# Shaping a minibinder against a CENP-V/GFA domain-containing protein

The starting design is a 66-residue, four-helix minibinder. It lays helix 4 across strands and loops of its target, a CENP-V/GFA domain-containing protein from Fomitopsidaceae.

Target: MTDIEGSCHCGAIKLRVVGGFGEGARAGICHCNSCQTLAGSLFAYIAFVPRDKLLILQGEPKGYKQPIDAAASGKQVIRYFCGDCGTPLWAAAESAPHAYTVKLALFGNNIPPGNEIYWKYAQPWEKPLASPDNVFEGWPHS

Starting design: GEELEKLLKEEMEEKVKALKNGDYDALKNWIKEVKKDPELKEIFKKLIKEIPDEYIAPMMWNLLQQ

The two are predicted to dock like this:
Amino acid sequence: MTDIEGSCHCGAIKLRVVGGFGEGARAGICHCNSCQTLAGSLFAYIAFVPRDKLLILQGEPKGYKQPIDAAASGKQVIRYFCGDCGTPLWAAAESAPHAYTVKLALFGNNIPPGNEIYWKYAQPWEKPLASPDNVFEGWPHS
Amino acid sequence: GEELEKLLKEEMEEKVKALKNGDYDALKNWIKEVKKDPELKEIFKKLIKEIPDEYIAPMMWNLLQQ
Repeated sequence: MTDIEGSCHCGAIKLRVVGGFGEGARAGICHCNSCQTLAGSLFAYIAFVPRDKLLILQGEPKGYKQPIDAAASGKQVIRYFCGDCGTPLWAAAESAPHAYTVKLALFGNNIPPGNEIYWKYAQPWEKPLASPDNVFEGWPHS
Repeated sequence: GEELEKLLKEEMEEKVKALKNGDYDALKNWIKEVKKDPELKEIFKKLIKEIPDEYIAPMMWNLLQQ
């Protein structure tokens, strides 16, 4: 599998995902309020990447420690972004300590959707991008 | 049936523990084998939905559907 590179909008942060996202990889879509706000969009479009496979080639991402009650797990999540241009980069959740949820826009959004969680926060005029069997009102299921 | 579900749950818990220690490939490769059997796949979908984790469990769901 071929490495894939991405950067923030201004170019100060450059990243590499070693081996790419994998053959047949599919994106996660999260509609929760934190993801909408922090992505500045209708949802976050993300890939789960083991931390040892995400390399920082250039620059120093800045971290934002979100409030502890903003995560369903009750555990810390740090959202990383470019301090110069504001581009969101990845989230590091304490509940998944050896992985990042990486923003796919950095790499061209070339992976099709796989599942959608927290659909209950989507707007009534939205239609899911994932197939119906892969759309969930929340997570854990409720 | 019930014995198969219990065995899959125990193996799943082992692979999730390995992931938390940095071994993503063990989990990924195991799920590739599980999805080859439609009966195991359906049992595993049930087990994944019971995980109260919004990061690991949705990722496992995506691997299972690939």

Nothing here was measured: both structures and outcomes come from computational prediction. Each variant is made from, and compared with, the best design so far. Mutated residues belong to the binder, and the partners they touch belong to the target.

## Leucine 19 to asparagine

Leu19, in helix 1, rests against target Phe48. Is asparagine harmful or helpful?

Result: Harmful, in the prediction. No reliable pose emerges, but a polar amide probably suits that ring poorly.

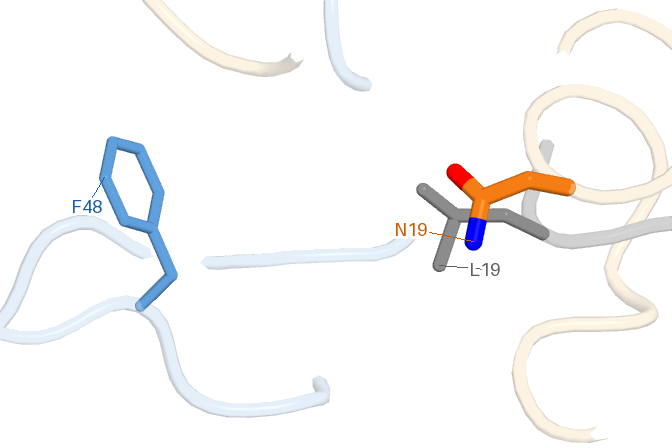
Leucine 19 to asparagine beside Phe48, with the old side chain gray, the new orange and target residues blue. These views use one predicted model apiece and draw its polar contacts as dashes; a bond that most other predictions lack is treated as absent in the text.

## Glutamate 54 to methionine

Glu54, in helix 4, touches and hydrogen-bonds to target Tyr118. Is it correct that methionine performs better?

Result: Incorrect; it is predicted to underperform. Its placement is uncertain, but losing the hydrogen bond may matter.

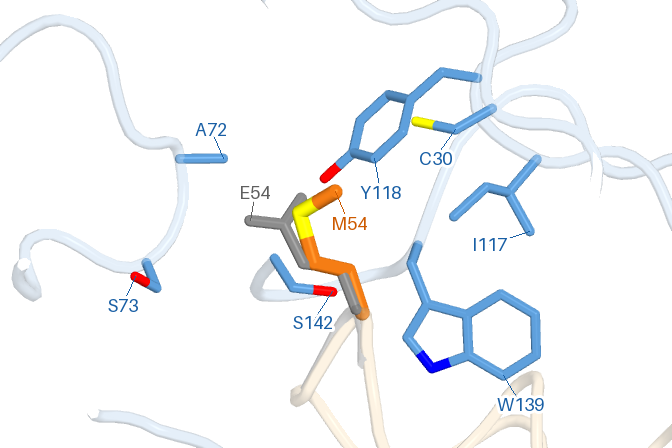
Glutamate 54 to methionine near target Tyr118 and Trp139.

## Alanine 57 to glutamine

Ala57, in helix 4, lies against target Trp139. Is binding stronger or weaker with glutamine?

Result: Much weaker, as modelled, with no dependable pose. A longer side chain may crowd Trp139.

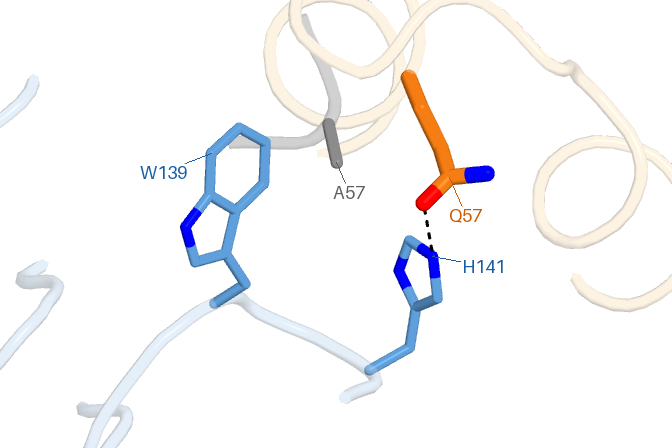
Alanine 57 to glutamine near target Trp139 and His141.

## Proline 58 to tryptophan

Pro58, in helix 4, touches target Ile117 and Trp139, and its backbone bonds to Asn115. Does tryptophan harm or help?

Result: It helps greatly in the prediction and is carried forward. Trp58 contacts target Gly28, Ile29, Cys30, Ile46, Phe48 and Ile117 and hydrogen-bonds to Asn115. Filling this largely nonpolar patch probably outweighs the loss of backbone bonds from binder Ile51 and Asp53 to Trp139.

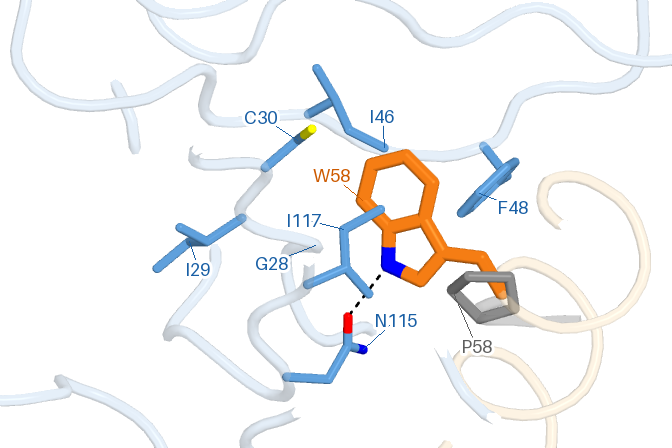
Proline 58 to tryptophan among target Cys30, Ile46, Phe48 and Ile117.

## Glutamate 50 to lysine, isoleucine 51 to phenylalanine, tyrosine 55 to histidine, tryptophan 58 to alanine

Glu50 has no steady partner, Ile51 grazes target Trp139, Tyr55 meets Ala93 and Ala96, and Trp58 fills its patch. Does this variant outperform the best design so far?

Result: No; it is predicted to fall far behind and cannot be placed reliably. Removing the tryptophan ring is a likely, though unisolated, cause.

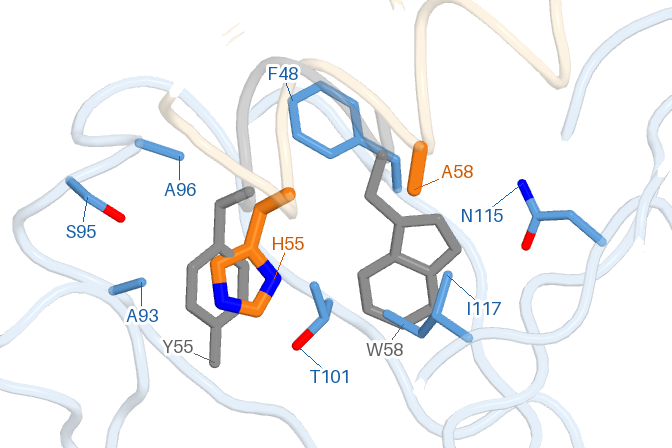
Tryptophan 58 to alanine and tyrosine 55 to histidine near target Phe48, Ala93 and Ile117.

## Leucine 19 to tyrosine

Leu19 now only brushes target His98. Stronger or weaker with tyrosine?

Result: Weaker predicted binding. Tyr19 bonds to target His98 and the Ala99 backbone, while binder Gln65 leaves target Arg26. These contacts do not readily explain the decline.

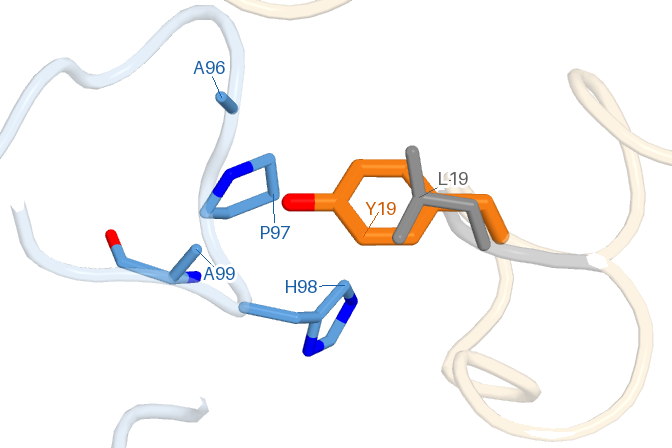
Leucine 19 to tyrosine near target His98 and Ala99.

## Leucine 19 to tyrosine, lysine 20 to tyrosine, aspartate 53 to asparagine, tyrosine 55 to glutamate

Leu19 brushes target His98, to which Lys20's backbone bonds. Asp53, in a loop, bonds to target Ser95, and Tyr55 meets Ala93 and Ala96. Is the combination harmful or helpful?

Result: Helpful, as computed, and all four mutations are kept. Tyr19 bonds to the target backbone at Ala96, His98 and Ala99, and both new tyrosines lie against Pro97. Asn53 bonds to the Ser95 backbone, and Glu55 retains the alanine contacts. Aromatic rings often suit proline, but since Tyr19 alone hurt, the gain seems to need at least one of its companions.

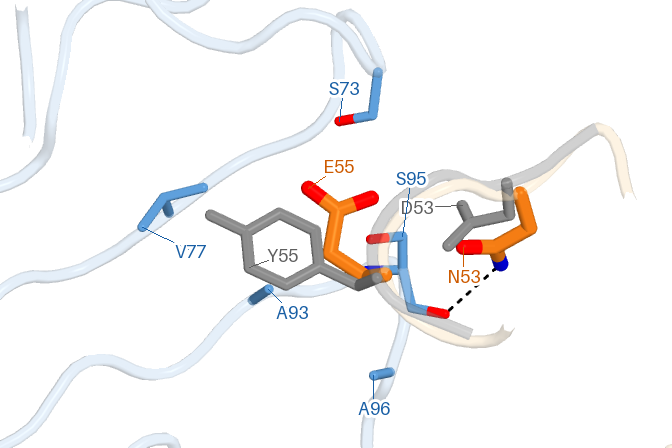
Tyrosine 55 to glutamate and aspartate 53 to asparagine near target Ala93, Ser95 and Ala96.

## Tyrosine 19 to phenylalanine, isoleucine 48 to phenylalanine, glutamate 54 to arginine, asparagine 62 to histidine

Tyr19 holds the target's His98 loop, Ile48 touches Trp139, Glu54 bonds to Tyr118, and Asn62 to Gly28 and Asn115. Is it correct to expect an improvement?

Result: Incorrect; the prediction is far worse, with no trustworthy pose. Several hydrogen bonds may be disrupted together.

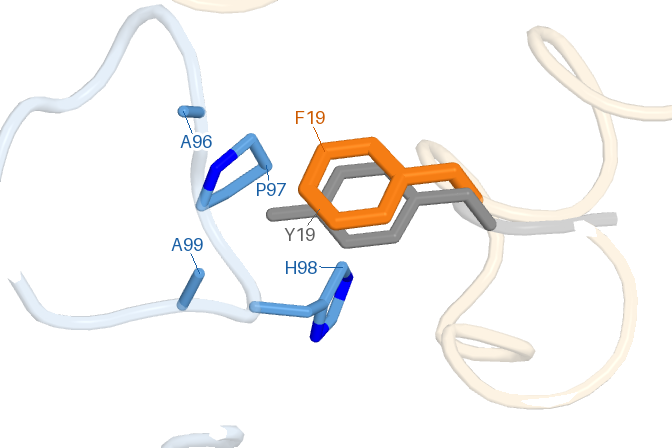
Tyrosine 19 to phenylalanine near target Pro97 and His98.

## Isoleucine 48 to phenylalanine, glutamate 54 to phenylalanine, glutamate 55 to leucine, tryptophan 58 to asparagine

The old residues meet target Trp139, Tyr118, Ala93 and the nonpolar patch, respectively. Stronger or weaker?

Result: Predicted to be much weaker, with the pose unresolved. Small, polar asparagine probably cannot fill the patch, though the other mutations may contribute.

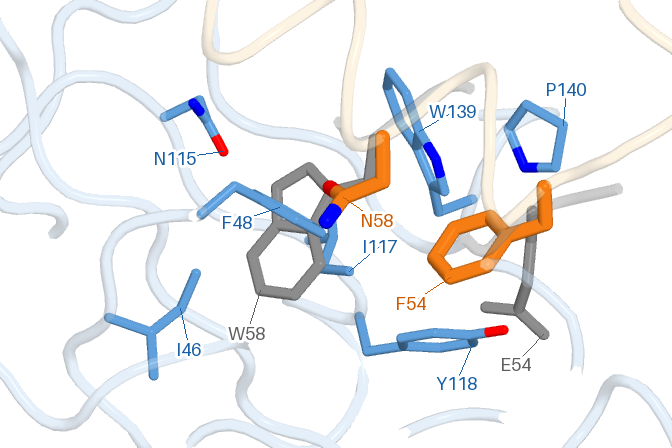
Tryptophan 58 to asparagine and glutamate 54 to phenylalanine, overlaid on the earlier pose near target Phe48 and Tyr118.

## Glutamate 42 to lysine

Glu42, in helix 3, makes no lasting target contact. Is reversing its charge harmful or helpful?

Result: Neither; the prediction is roughly neutral, presumably because lysine also finds no partner. Glu42 stays.

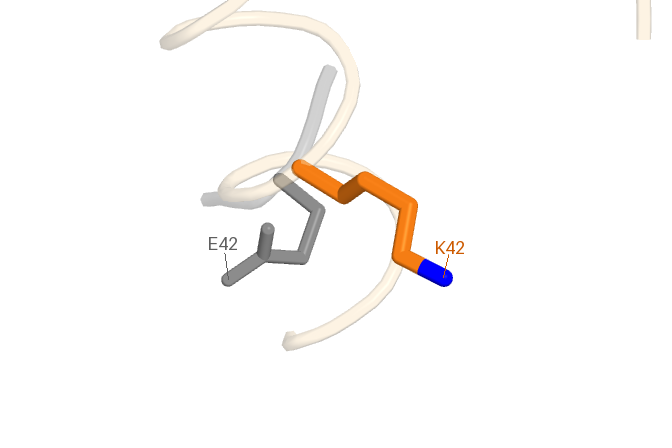
Glutamate 42 to lysine, with no target residue nearby.

## Asparagine 21 to lysine

Asn21, in helix 1, grazes target His98. Does lysine outperform it?

Result: No; predicted performance is on par, and Asn21 stays. Lysine's contact is equally marginal.

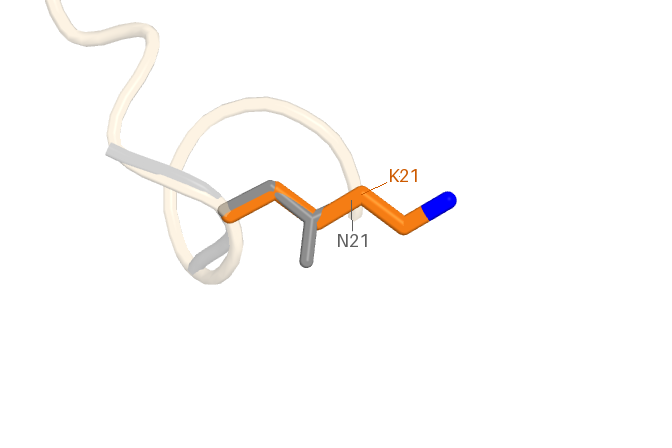
Asparagine 21 to lysine, with no target residue close enough to draw.

## Tyrosine 19 to leucine, lysine 49 to arginine, alanine 57 to leucine, methionine 59 to leucine

The old residues touch the target's His98 loop, Phe136, Trp139 and Phe48, respectively. Which word fits, stronger or weaker?

Result: Far weaker, as modelled. Leu19 touches His98 without hydrogen bonds, Arg49 and Leu57 meet target His141, and Leu59 keeps Phe48. Lost loop bonds and lost contact with Trp139 may both count.

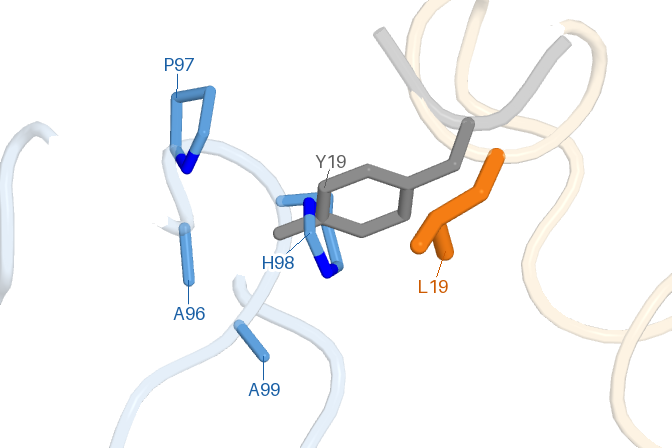
Tyrosine 19 to leucine near target Pro97 and His98.

## Glutamate 11 to lysine, tyrosine 19 to leucine, tryptophan 30 to phenylalanine, alanine 57 to glutamine

Glu11 and Trp30 lack steady partners, Tyr19 holds the target loop, and Ala57 meets Trp139. Harmful or helpful?

Result: Very harmful in the prediction. Leu19 loses the loop bonds, Gln57 shifts to target Pro140 and His141, and binder Glu54 loses its Tyr118 bond. Gln57 hurt alone earlier, so it probably contributes.

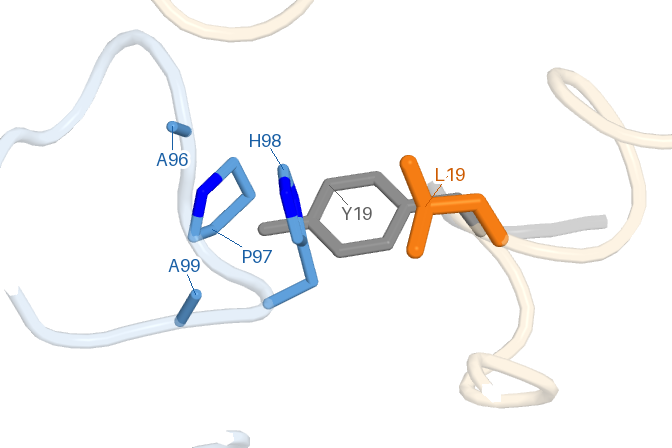
Tyrosine 19 to leucine beside target Ala96 through Ala99.

## Tyrosine 19 to proline, tyrosine 20 to phenylalanine, glutamate 54 to asparagine, glutamine 65 to methionine

The tyrosines touch target Pro97, Glu54 bonds to Tyr118, and Gln65 to Gly114, Asn115 and Asn134. Is it correct that this variant binds better?

Result: Incorrect; predicted binding is far poorer. The replacements still touch the target but make no hydrogen bonds to it, and proline may also distort helix 1.

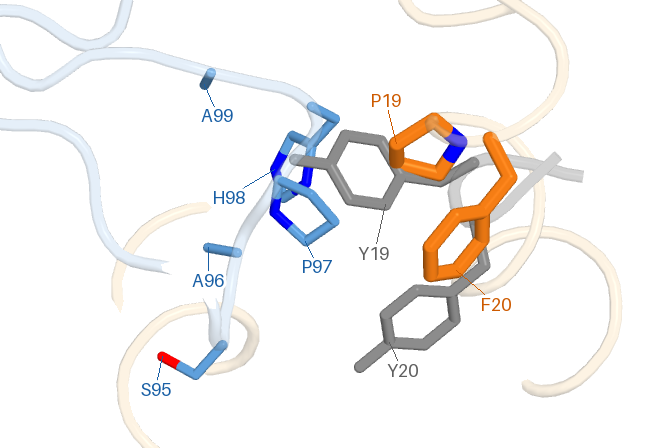
Tyrosine 19 to proline and tyrosine 20 to phenylalanine near target Pro97 and His98.

## Glutamate 11 to lysine, tyrosine 19 to leucine, lysine 49 to serine, tryptophan 58 to phenylalanine

Glu11 is unengaged, Tyr19 holds the target loop, Lys49 touches Phe136, and Trp58 fills the patch. Stronger or weaker?

Result: Much weaker, as computed, despite new Ser49 bonds to target His141 and Ser142. The smaller Phe58 misses Ile29, Cys30 and Trp139, and Leu19 lacks the loop bonds; either loss could matter.

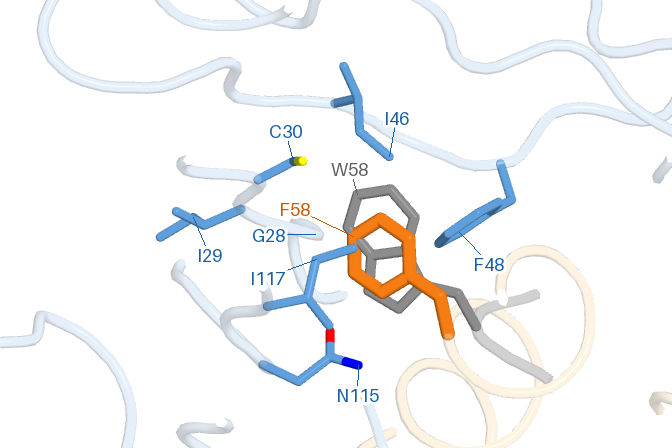
Tryptophan 58 to phenylalanine among target Ile29, Cys30 and Phe48.

## Glutamine 66 to isoleucine

Gln66, the binder's last residue, bonds to the backbone of target Phe21 and touches Ala25. Does isoleucine harm or help?

Result: It harms the predicted complex. Ile66 meets target Gly22 instead, while binder Lys49 leaves Phe136 and binder Trp61 leaves Trp139. Its branched shape may shift the fit.

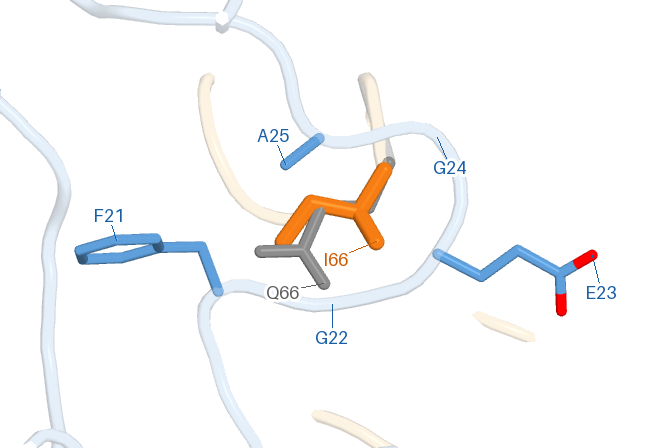
Glutamine 66 to isoleucine near target Phe21, Gly22 and Ala25.

## Tyrosine 20 to asparagine, asparagine 53 to leucine, glutamate 54 to glutamine, asparagine 62 to histidine

Tyr20 touches target Pro97, while the others bond to Ser95, Tyr118 and Asn115, respectively. Does this variant outperform the best design so far?

Result: No; it is predicted to do far worse, without a credible pose. Disturbed polar contacts are a plausible reason.

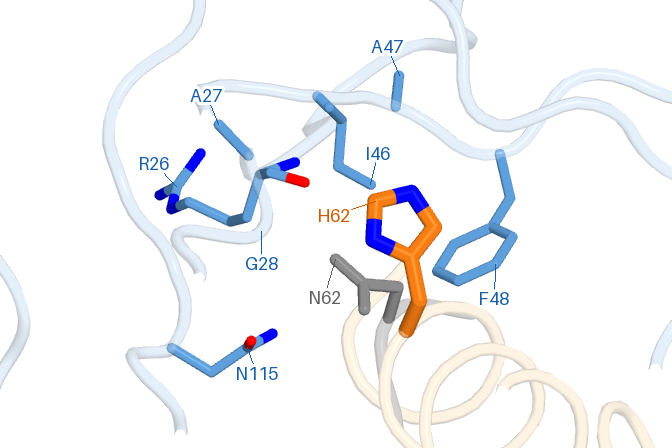
Asparagine 62 to histidine near target Gly28, Phe48 and Asn115.

## Tyrosine 19 to leucine, alanine 57 to glutamine, tryptophan 61 to tyrosine, leucine 63 to phenylalanine

Tyr19 holds the target loop, Ala57 and Trp61 touch Trp139, Trp61 also bonds to Asn134, and Leu63 has no steady partner. Stronger or weaker?

Result: Far weaker in the prediction, with placement uncertain. Gln57 is again a suspect, but its share cannot be separated.

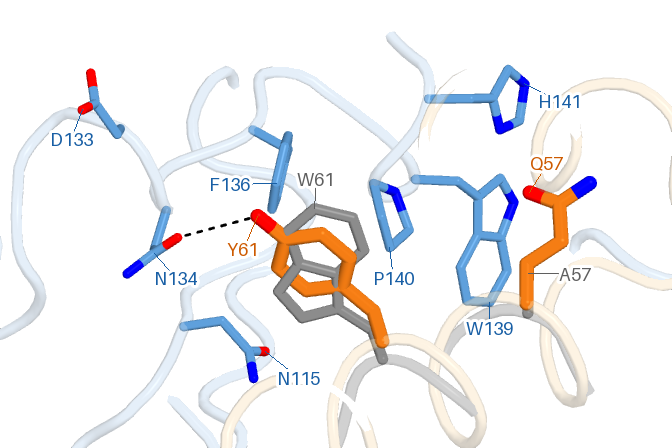
Tryptophan 61 to tyrosine and alanine 57 to glutamine near target Asn134, Phe136 and Trp139.

## Glutamine 66 to methionine

Gln66 still engages target Phe21 and Ala25. Is methionine harmful or helpful?

Result: Neither; it is modelled as roughly neutral, and Gln66 stays. Like isoleucine, methionine meets target Gly22 and gives up the hydrogen bond, suggesting that a flexible, unbranched chain matters more than that bond.

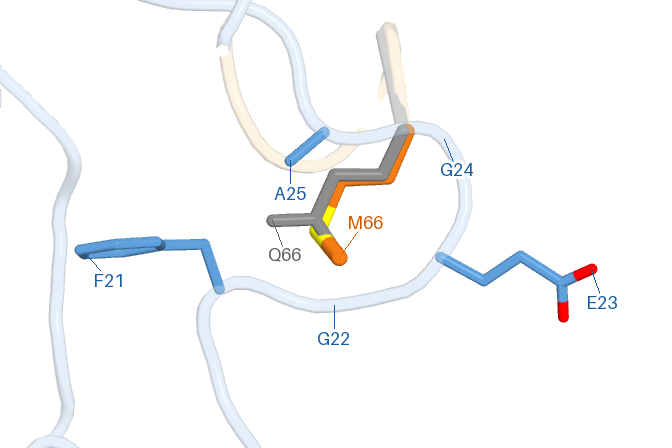
Glutamine 66 to methionine near target Phe21, Gly22 and Ala25.

## What does this target want from a binder?

The overall best design carries Tyr19, Tyr20, Asn53, Glu55 and Trp58. It is predicted to bind far better than the start, with a confidently modelled interface.

Final design: GEELEKLLKEEMEEKVKAYYNGDYDALKNWIKEVKKDPELKEIFKKLIKEIPNEEIAWMMWNLLQQ

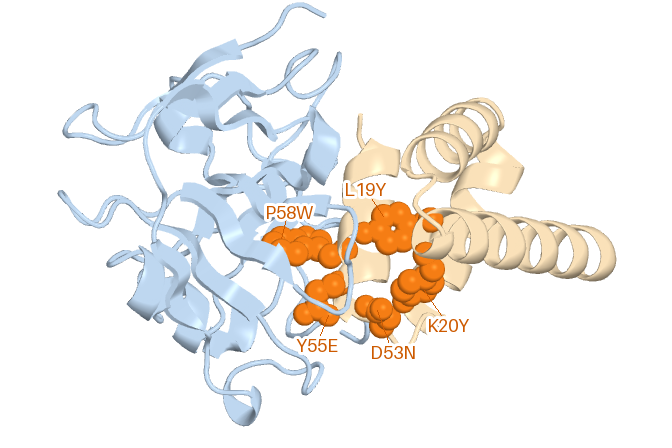
The final complex, with the target pale blue, the binder pale orange and mutated side chains as orange spheres.

Above all, the predictions favor tryptophan at binder position 58, covering the target strands around Ile46 and Phe48. Nearby they favor a small alanine at 57 against target Trp139 and a hydrogen-bonding glutamate at 54 beside Tyr118. Binder Trp61, Asn62 and Gln65 add a polar network around target Asn115 and Asn134, though none was changed alone. Along the target's Ser95 to Ala99 stretch, binder Tyr19, Tyr20, Asn53 and Glu55 are favored as a set.

The predictions argue against shrinking position 58, enlarging 57, removing the hydrogen bond at 54 or placing isoleucine at 66. Lysine at 21 or 42, or methionine at 66, is expected to change little.